Client: The site's only tryptophan sits on a strand, with leucines and isoleucines nearby and charged residues around them. It belongs to a MoaD/ThiS family protein from the TACK group.

The target sequence is: MSRWGSMKIKVFNPLSEKLGFKEKEVHLVAPIKVKDIEVLSEVRLEDYLISKNKREIITSEAEVSEQDEIWILPIVDGG

My starting minibinder, 69 residues long, is: NEFEEEEEEEEEEEEEEPETPAERRRALLLELMEMIKVLMELLRRYPGDPRVIRLFIRVVRKYNAVANN

Folding the sequences together gives this model.
């Protein structure tokens, strides 16, 4: 499977059950802010830790491009 | 005479088969381990970040709870 020209989004339970996917490939023609990604539009991204390429913490305002992989990691609630 | 009780465990990830409780548990453990690996790298890069620390501790605790039950 070719990854040329797409980014990957990985989400975890319980968010993955809400969204209906654990991984999603999104085809981008230009950099986009994480908050502007349509499949994440219903997610309160401030509740999550977002990593880029498994090495970097980013915010929802950060731009991602078509070779990037982001993970929406849960933020721990006390409950 | 000897006999073998070993089961062949050639597991292919076939998304079409019904998910058993054991398969679901294994999938959860793998998912948690993937998170742990990323969080360890994030801890290395951001050693004082309280969100990374708290999430790492909680994910490890969840991993151990699932693995021991």
């Amino acid at each position: 499977m070719s990854r040329w020209g797409s980014m990957k989004i990985k989400v975890f339970n319980p968010l993955s059950e809400k969204l209906g996917f654990k991984e999603k490939e999104v085809h981008l023609v230009a950099p986009i802010k994480v908050k502007d990604i349509e499949v994440l539009s219903e997610v309160r991204l401030e509740d999550y830790l977002i990593s880029k390429n498994k090495r970097e913490i980013i915010t929802s305002e950060a731009e991602v491009s078509e070779q990037d992989e982001i993970w929406i990691l849960p933020i721990v609630d006390g409950g | 005479n000897e006999f073998e009780e070993e089961e062949e465990e050639e597991e292919e990830e076939e998304e079409e088969e019904p998910e058993t409780p054991a398969e679901r548990r294994r999938a959860l453990l793998l998912e948690l381990m993937e998170m742990i690996k990323v969080l360890m790298e994030l801890l290395r890069r951001y050693p004082g970040d309280p969100r990374v620390i708290r999430l790492f501790i909680r994910v490890v605790r969840k991993y151990n709870a699932v693995a021991n039950n």

Consultant: Every structure and binding effect here is computed; nothing is measured. The binder meets the target mainly through its second and third helices. Changes always refer to the binder, the partners they touch are the target's, and the parent is the best design so far.

Client: In helix 2, Glu34 forms a salt bridge with target Lys10. Loop residue Tyr46 lies against Glu56 and Ile57, hydrogen-bonding to the latter's backbone, and Arg58 in helix 3 touches Val76. Does the p.Glu34Asp, p.Tyr46His, p.Arg58Thr mutant lose affinity?

Consultant: Yes, predicted affinity is lost. Asp34 keeps the bridge and adds Trp71, and Thr58 still touches Val76. His46 stays against Ile57 but bonds to Arg55's backbone and leaves Glu56, so the smaller ring may cover this strand less well.

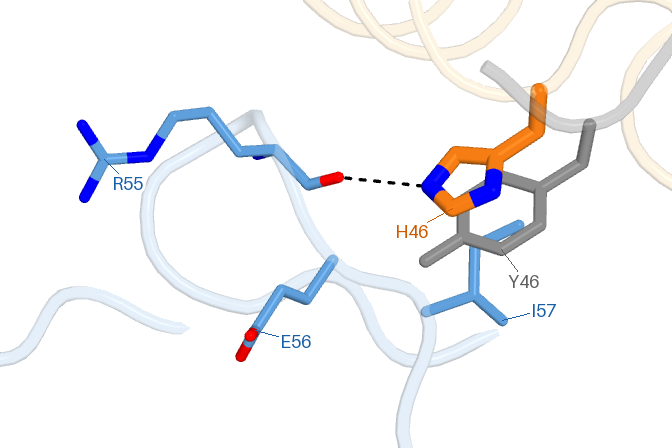
Change p.Tyr46His beside target Arg55, Glu56 and Ile57, with the old side chain gray, the new orange and the target blue. Only one of the repeated predictions is pictured each time, with dashes for its possible hydrogen bonds; some don't hold up in repeat predictions, and the text doesn't count them.

Client: Consider p.Met35Leu, p.Glu41Val, p.Leu42Asp and p.Arg51Ile. In helix 2, Met35 nestles against target Phe12, Leu73 and Pro74, Glu41 against Arg55, and Leu42 against Arg55, Glu56 and Ile57. Arg51, in helix 3, touches Leu49. Is binding raised, lowered or preserved?

Consultant: Lowered sharply, with no reliable complex predicted. Burying aspartate's charge where leucine packed is a plausible cause, though four changes share the blame.

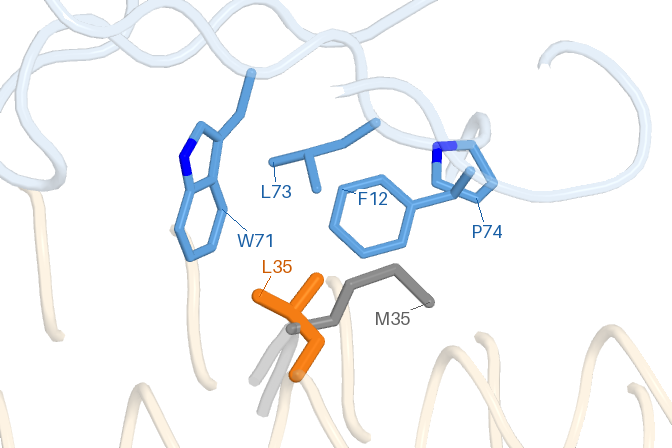
Change p.Met35Leu with target Phe12, Trp71, Leu73 and Pro74.

Client: Glu31, in helix 2, rests on target Phe12 and pairs with Lys22, while Glu41 leans on Arg55. Would I regret ordering p.Glu31Arg with p.Glu41Pro?

Consultant: Probably; predicted binding gets much worse, and the docking is uncertain. Arginine would face a like charge at Lys22, and proline tends to break helices.

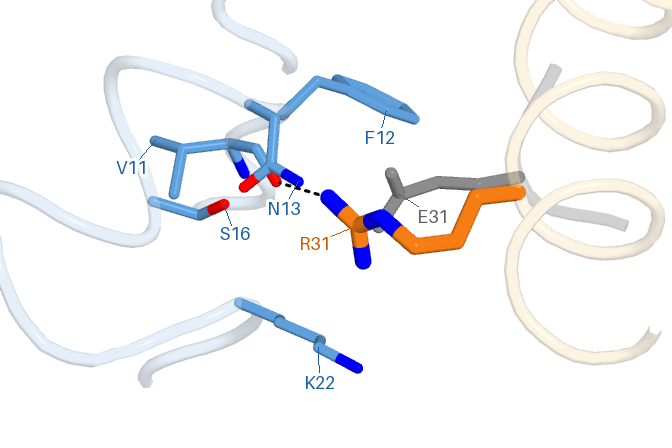
Change p.Glu31Arg with target Phe12, Asn13 and Lys22.

Client: Binder Leu39 grazes target Leu49 and Leu73, and Val52 grazes Leu49 and Ile57. Leu42 covers the Arg55 to Ile57 stretch, and Arg45 touches Arg55 and bonds to its backbone. Does a mutant with p.Leu39Val, p.Leu42Phe, p.Arg45Ala and p.Val52Glu lose affinity?

Consultant: Yes, heavily, by prediction, and no dependable arrangement emerges. Phenylalanine may crowd the strand, glutamate brings charge to a greasy patch, and alanine cannot make arginine's side-chain bond.

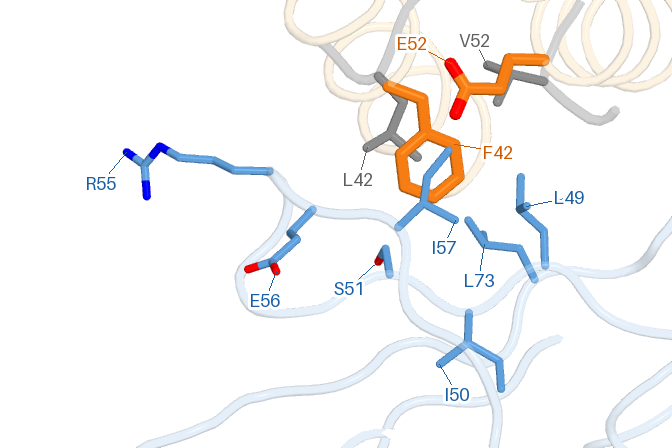
Changes p.Leu42Phe and p.Val52Glu, overlaid on the parent's pose, near target Leu49, Arg55 and Ile57.

Client: Consider p.Met35His, p.Leu42Phe and p.Arg51Ser, replacing the residues against target Phe12, Ile57 and Leu49, respectively. What happens to binding?

Consultant: It is expected to fall steeply, without a trustworthy placement. Polar histidine probably suits Met35's nonpolar surroundings poorly. Phe42 is again suspect, but is not tested alone.

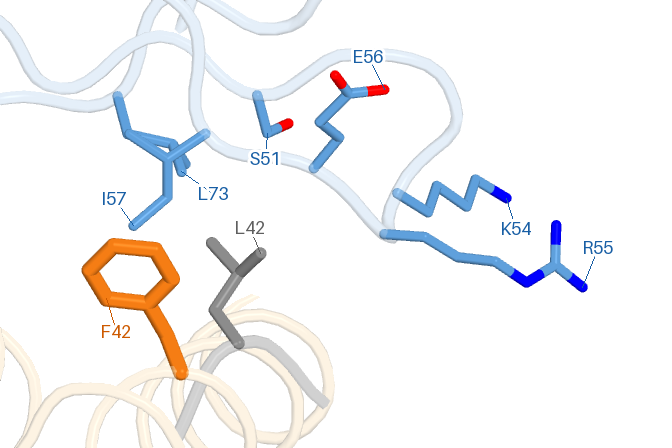
Change p.Leu42Phe, overlaid on the parent's pose, beside target Arg55, Glu56 and Ile57.

Client: In helix 3, Leu55 contacts target Leu49, Pro74 and Val76, and Lys62 has no consistent partner. Is p.Leu55Ala with p.Lys62Gln something I'd regret ordering?

Consultant: No, it improves predicted binding, and becomes the parent. Ala55 sits against Ile75, and Gln62 brushes Asn13. Binder Arg54 loses Val76, but Leu39 now meets Leu73, Glu41 forms a salt bridge with Arg55, and Arg51 bonds to target Glu46's backbone. A smaller side chain may let the helix settle differently against the target's loop, although either change could contribute.

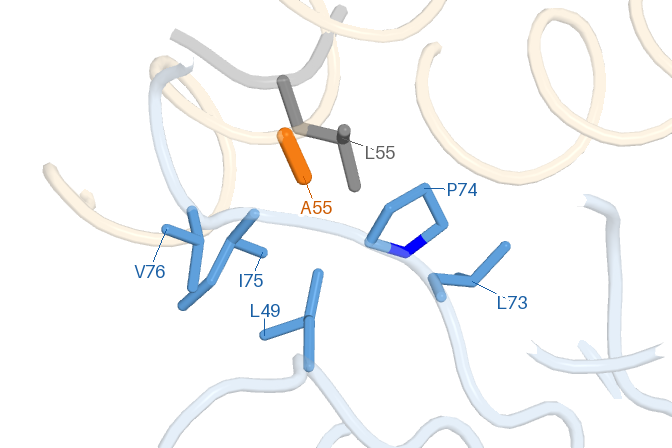
Change p.Leu55Ala with target Leu49, Pro74, Ile75 and Val76.

Client: Binder Val38 lies against target Lys54 and Trp71, Glu41 pairs with Arg55, Leu42 covers the strand, and Val52 contacts Leu49 and Ile57. Do p.Val38Ile, p.Glu41Lys, p.Leu42Lys and p.Val52Ala together lose affinity?

Consultant: Yes, the modelled loss is large, and the binder finds no convincing position. Lys42 would put charge into a packed spot, while Ile38 adds bulk beside the tryptophan.

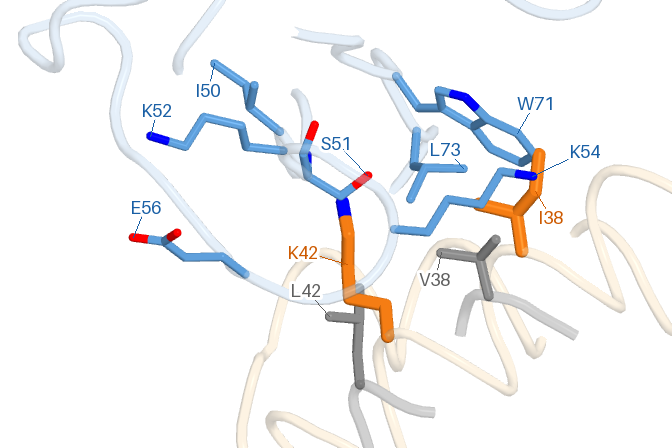
Changes p.Leu42Lys and p.Val38Ile, overlaid on the parent's pose, near target Lys54, Glu56 and Trp71.

Client: Consider p.Leu28Lys, p.Leu39Phe, p.Glu41Lys and p.Arg58Tyr. Leu28 has no regular partner, Leu39 touches target Leu73, and Glu41 pairs with Arg55. Arg58 lies along Pro74 and Ile75 and bonds to Val76's backbone. Does binding rise, fall or hold?

Consultant: It falls a long way in the prediction. Lys28 stays free and Phe39 keeps Leu73, but Lys41 only skims Lys54. Tyr58 touches Pro74 and Val76 without the hydrogen bond, and binder Arg51 loses its bond to Glu46. Those missing polar links may explain the drop.

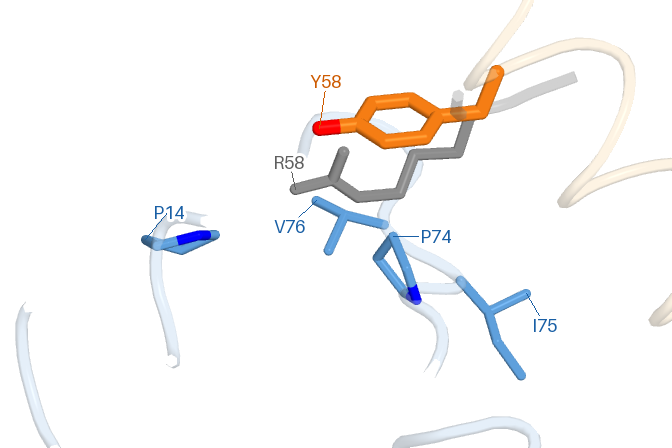
Change p.Arg58Tyr with target Pro74, Ile75 and Val76.

Client: Glu31 pairs with target Lys22, Met35 sits among Phe12, Leu73 and Pro74, and Val52 meets Leu49 and Ile57. Would I regret p.Glu31Trp, p.Met35Trp and p.Val52Ser?

Consultant: Probably; computed binding is far worse, with no credible docking. Two tryptophans may overfill the space around Phe12, and the salt bridge is forfeited.

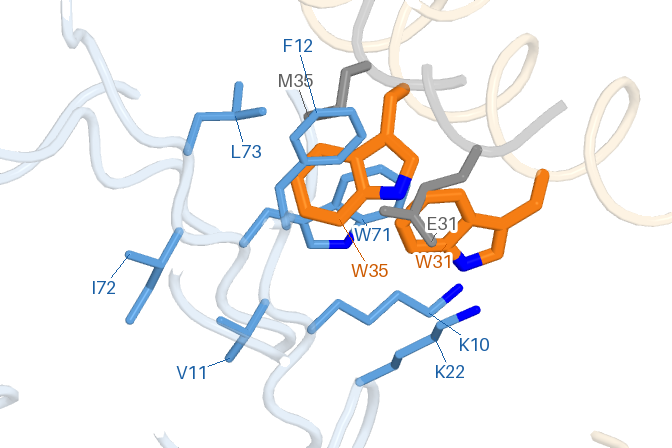
Changes p.Met35Trp and p.Glu31Trp with target Phe12, Lys22, Trp71 and Leu73.

Client: Met35 occupies that nonpolar patch, and Tyr46 holds target Glu56 and Ile57. Does the p.Met35Phe, p.Tyr46Ile mutant lose affinity?

Consultant: Yes, a great deal is predicted to go, and the complex is unresolved. Both replacements are hydrophobic, so shape may matter: phenylalanine lacks methionine's flexibility, and isoleucine lacks tyrosine's reach and hydroxyl.

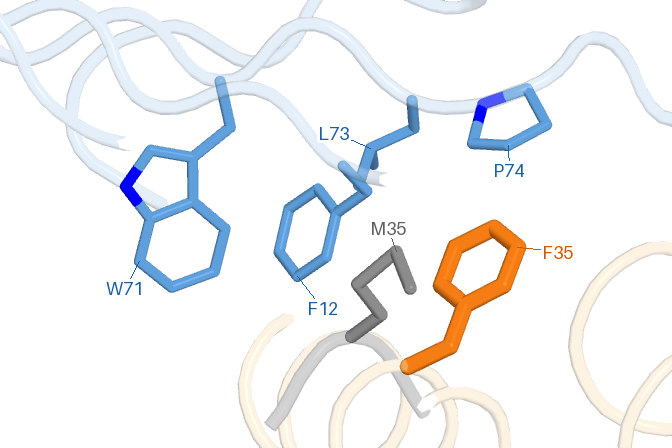
Change p.Met35Phe with target Phe12, Trp71, Leu73 and Pro74.

Client: Consider p.Leu28Ile, p.Glu34Gln and p.Arg54Ser. Leu28 is free of the target, Glu34 now rests on Trp71, and Arg54 skims Ile75 and Asp77. Is binding raised, lowered or preserved?

Consultant: Lowered, according to the prediction. Ile28 remains free, Gln34 keeps Trp71, and Ser54 just reaches Val76. Binder Leu39 loses Leu73, and Arg58 trades packing on Ile75 for Val76. That suggests a shifted fit, but the contacts single out no cause.

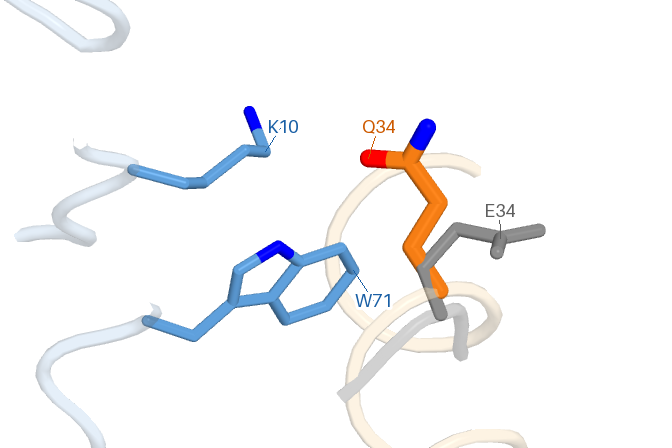
Change p.Glu34Gln with target Lys10 and Trp71.

Client: Val38 touches target Lys54 and Trp71, Leu39 touches Leu73, and Glu41 pairs with Arg55. Arg51 lies on Ile75 and bonds to the backbones of Glu46 and Tyr48. Would I regret p.Val38Leu, p.Leu39Met, p.Glu41Trp and p.Arg51His?

Consultant: Probably; expected binding drops severely, leaving no reliable structure. Added bulk may crowd helix 2 against the target, and histidine is likely too short for arginine's bonds.

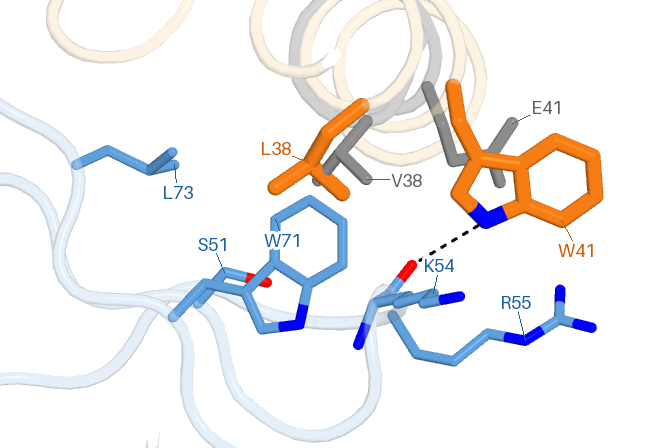
Changes p.Val38Leu and p.Glu41Trp with target Lys54, Arg55 and Trp71.

Client: Glu10 and Glu13, in helix 1, have no lasting target contact. Glu41 pairs with Arg55, and Val52 meets Leu49 and Ile57. Does the p.Glu10Arg, p.Glu13Ala, p.Glu41Arg, p.Val52Ala mutant lose affinity?

Consultant: No, it gains predicted affinity and is the new parent. Arg10 and Ala13 stay clear of the target, and Ala52 touches its partners only lightly. Arg41 lies against Arg55 despite their like charges, while binder Arg45 stops packing there. Arginines can stack, and trimming the acidic helix's charge might help, but the contacts don't clearly explain the gain.

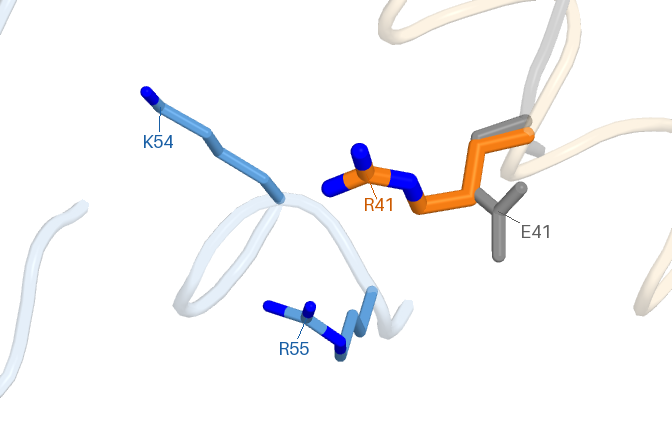
Change p.Glu41Arg with target Lys54 and Arg55.

Client: Consider p.Glu34Arg, p.Leu42His and p.Arg45Tyr. Glu34 now grazes target Trp71, Leu42 covers Arg55 to Ile57, and Arg45 bonds to Arg55's backbone. Which way does binding go?

Consultant: Far down, by prediction, with no secure placement. Every mutant replacing Leu42 fares this way, suggesting that both its shape and nonpolar character matter, though other changes always accompany it.

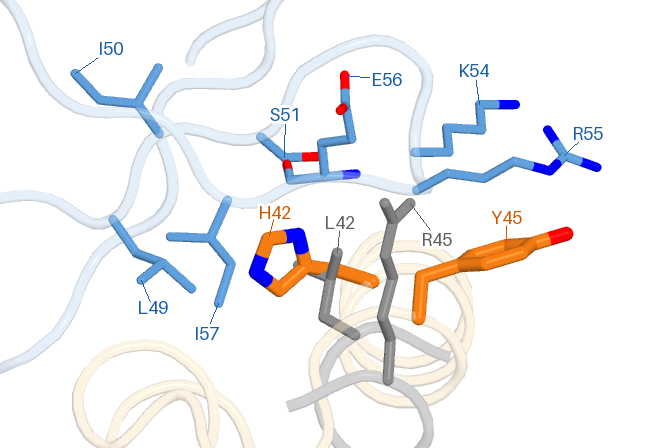
Changes p.Leu42His and p.Arg45Tyr, overlaid on the parent's pose, beside target Arg55, Glu56 and Ile57.

Client: Glu11, in helix 1, has no regular partner, Glu34 grazes target Trp71, and Ala55 touches Leu49 and Ile75. Would I regret ordering p.Glu11Arg, p.Glu34Ser and p.Ala55Ser?

Consultant: No, modelled binding improves, making this the parent. Arg11 stays free and Ser34 still grazes Trp71. Ser55 gives up Leu49, keeps Ile75 and hydrogen-bonds to Pro74's backbone. A hydroxyl on a still small side chain plausibly helps, though its effect isn't isolated.

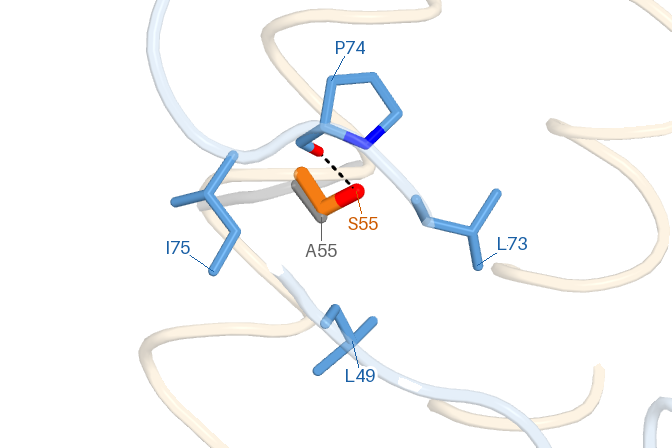
Change p.Ala55Ser with target Leu49, Leu73, Pro74 and Ile75.

Client: Leu28 has no consistent target contact, and Ser34 lightly touches Trp71. Does the p.Leu28Arg, p.Ser34Val mutant lose affinity?

Consultant: Yes, predicted affinity is lost. Arg28 brushes Asn13 and Val34 packs against Trp71, so added contact doesn't account for the result. Leu28 might support the binder's own fold, since every mutant replacing it does worse.

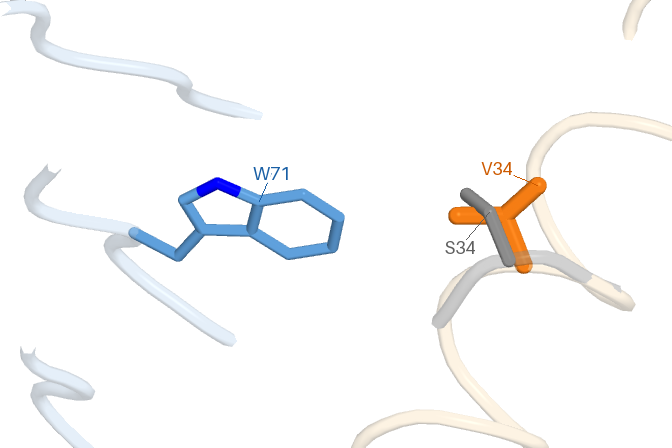
Change p.Ser34Val with target Trp71.

Client: Which design comes out best overall?

Consultant: The current parent, predicted to bind far better than the start, with a confidently modelled interface. It carries p.Glu10Arg, p.Glu11Arg, p.Glu13Ala, p.Glu34Ser, p.Glu41Arg, p.Val52Ala, p.Leu55Ser and p.Lys62Gln.

Its sequence is: NEFEEEEEERREAEEEEPETPAERRRALLLELMSMIKVLMRLLRRYPGDPRAIRSFIRVVRQYNAVANN

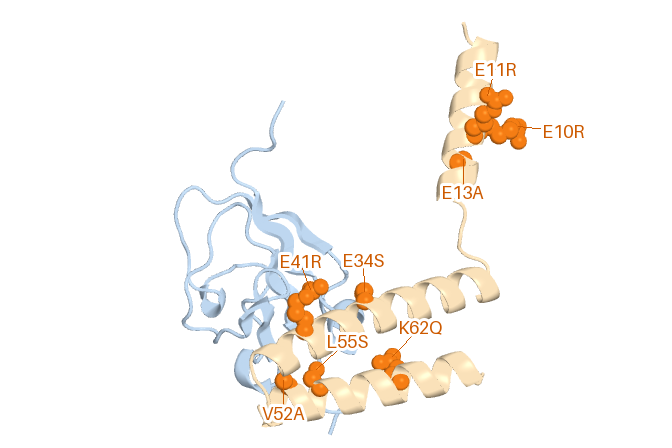
The final complex, with the target pale blue, the binder pale orange and side chains that differ from the start as orange spheres.

Client: So what does this target want from a binder?

Consultant: The predictions favor a modestly sized nonpolar core on helix 2: Met35 against target Phe12, Leu73 and Pro74, Val38 against Trp71, Leu39 against Leu73, and Leu42 along the Arg55 to Ile57 strand, with Tyr46 beside it. On helix 3 they favor small residues, Ala52 and Ser55.

Around that core, they favor Glu31 for target Lys22 and long arginines that reach the target's backbone: Arg41 to Lys54, Arg45 to Arg55, Arg51 to Glu46 and Tyr48, and Arg58 to Val76, with a salt bridge to Asp77.

Since changes always come in groups, individual preferences remain inferences. The pattern argues against charges or rings at binder position 42, replacing Met35, added bulk at 38 and 39, and proline within helix 2.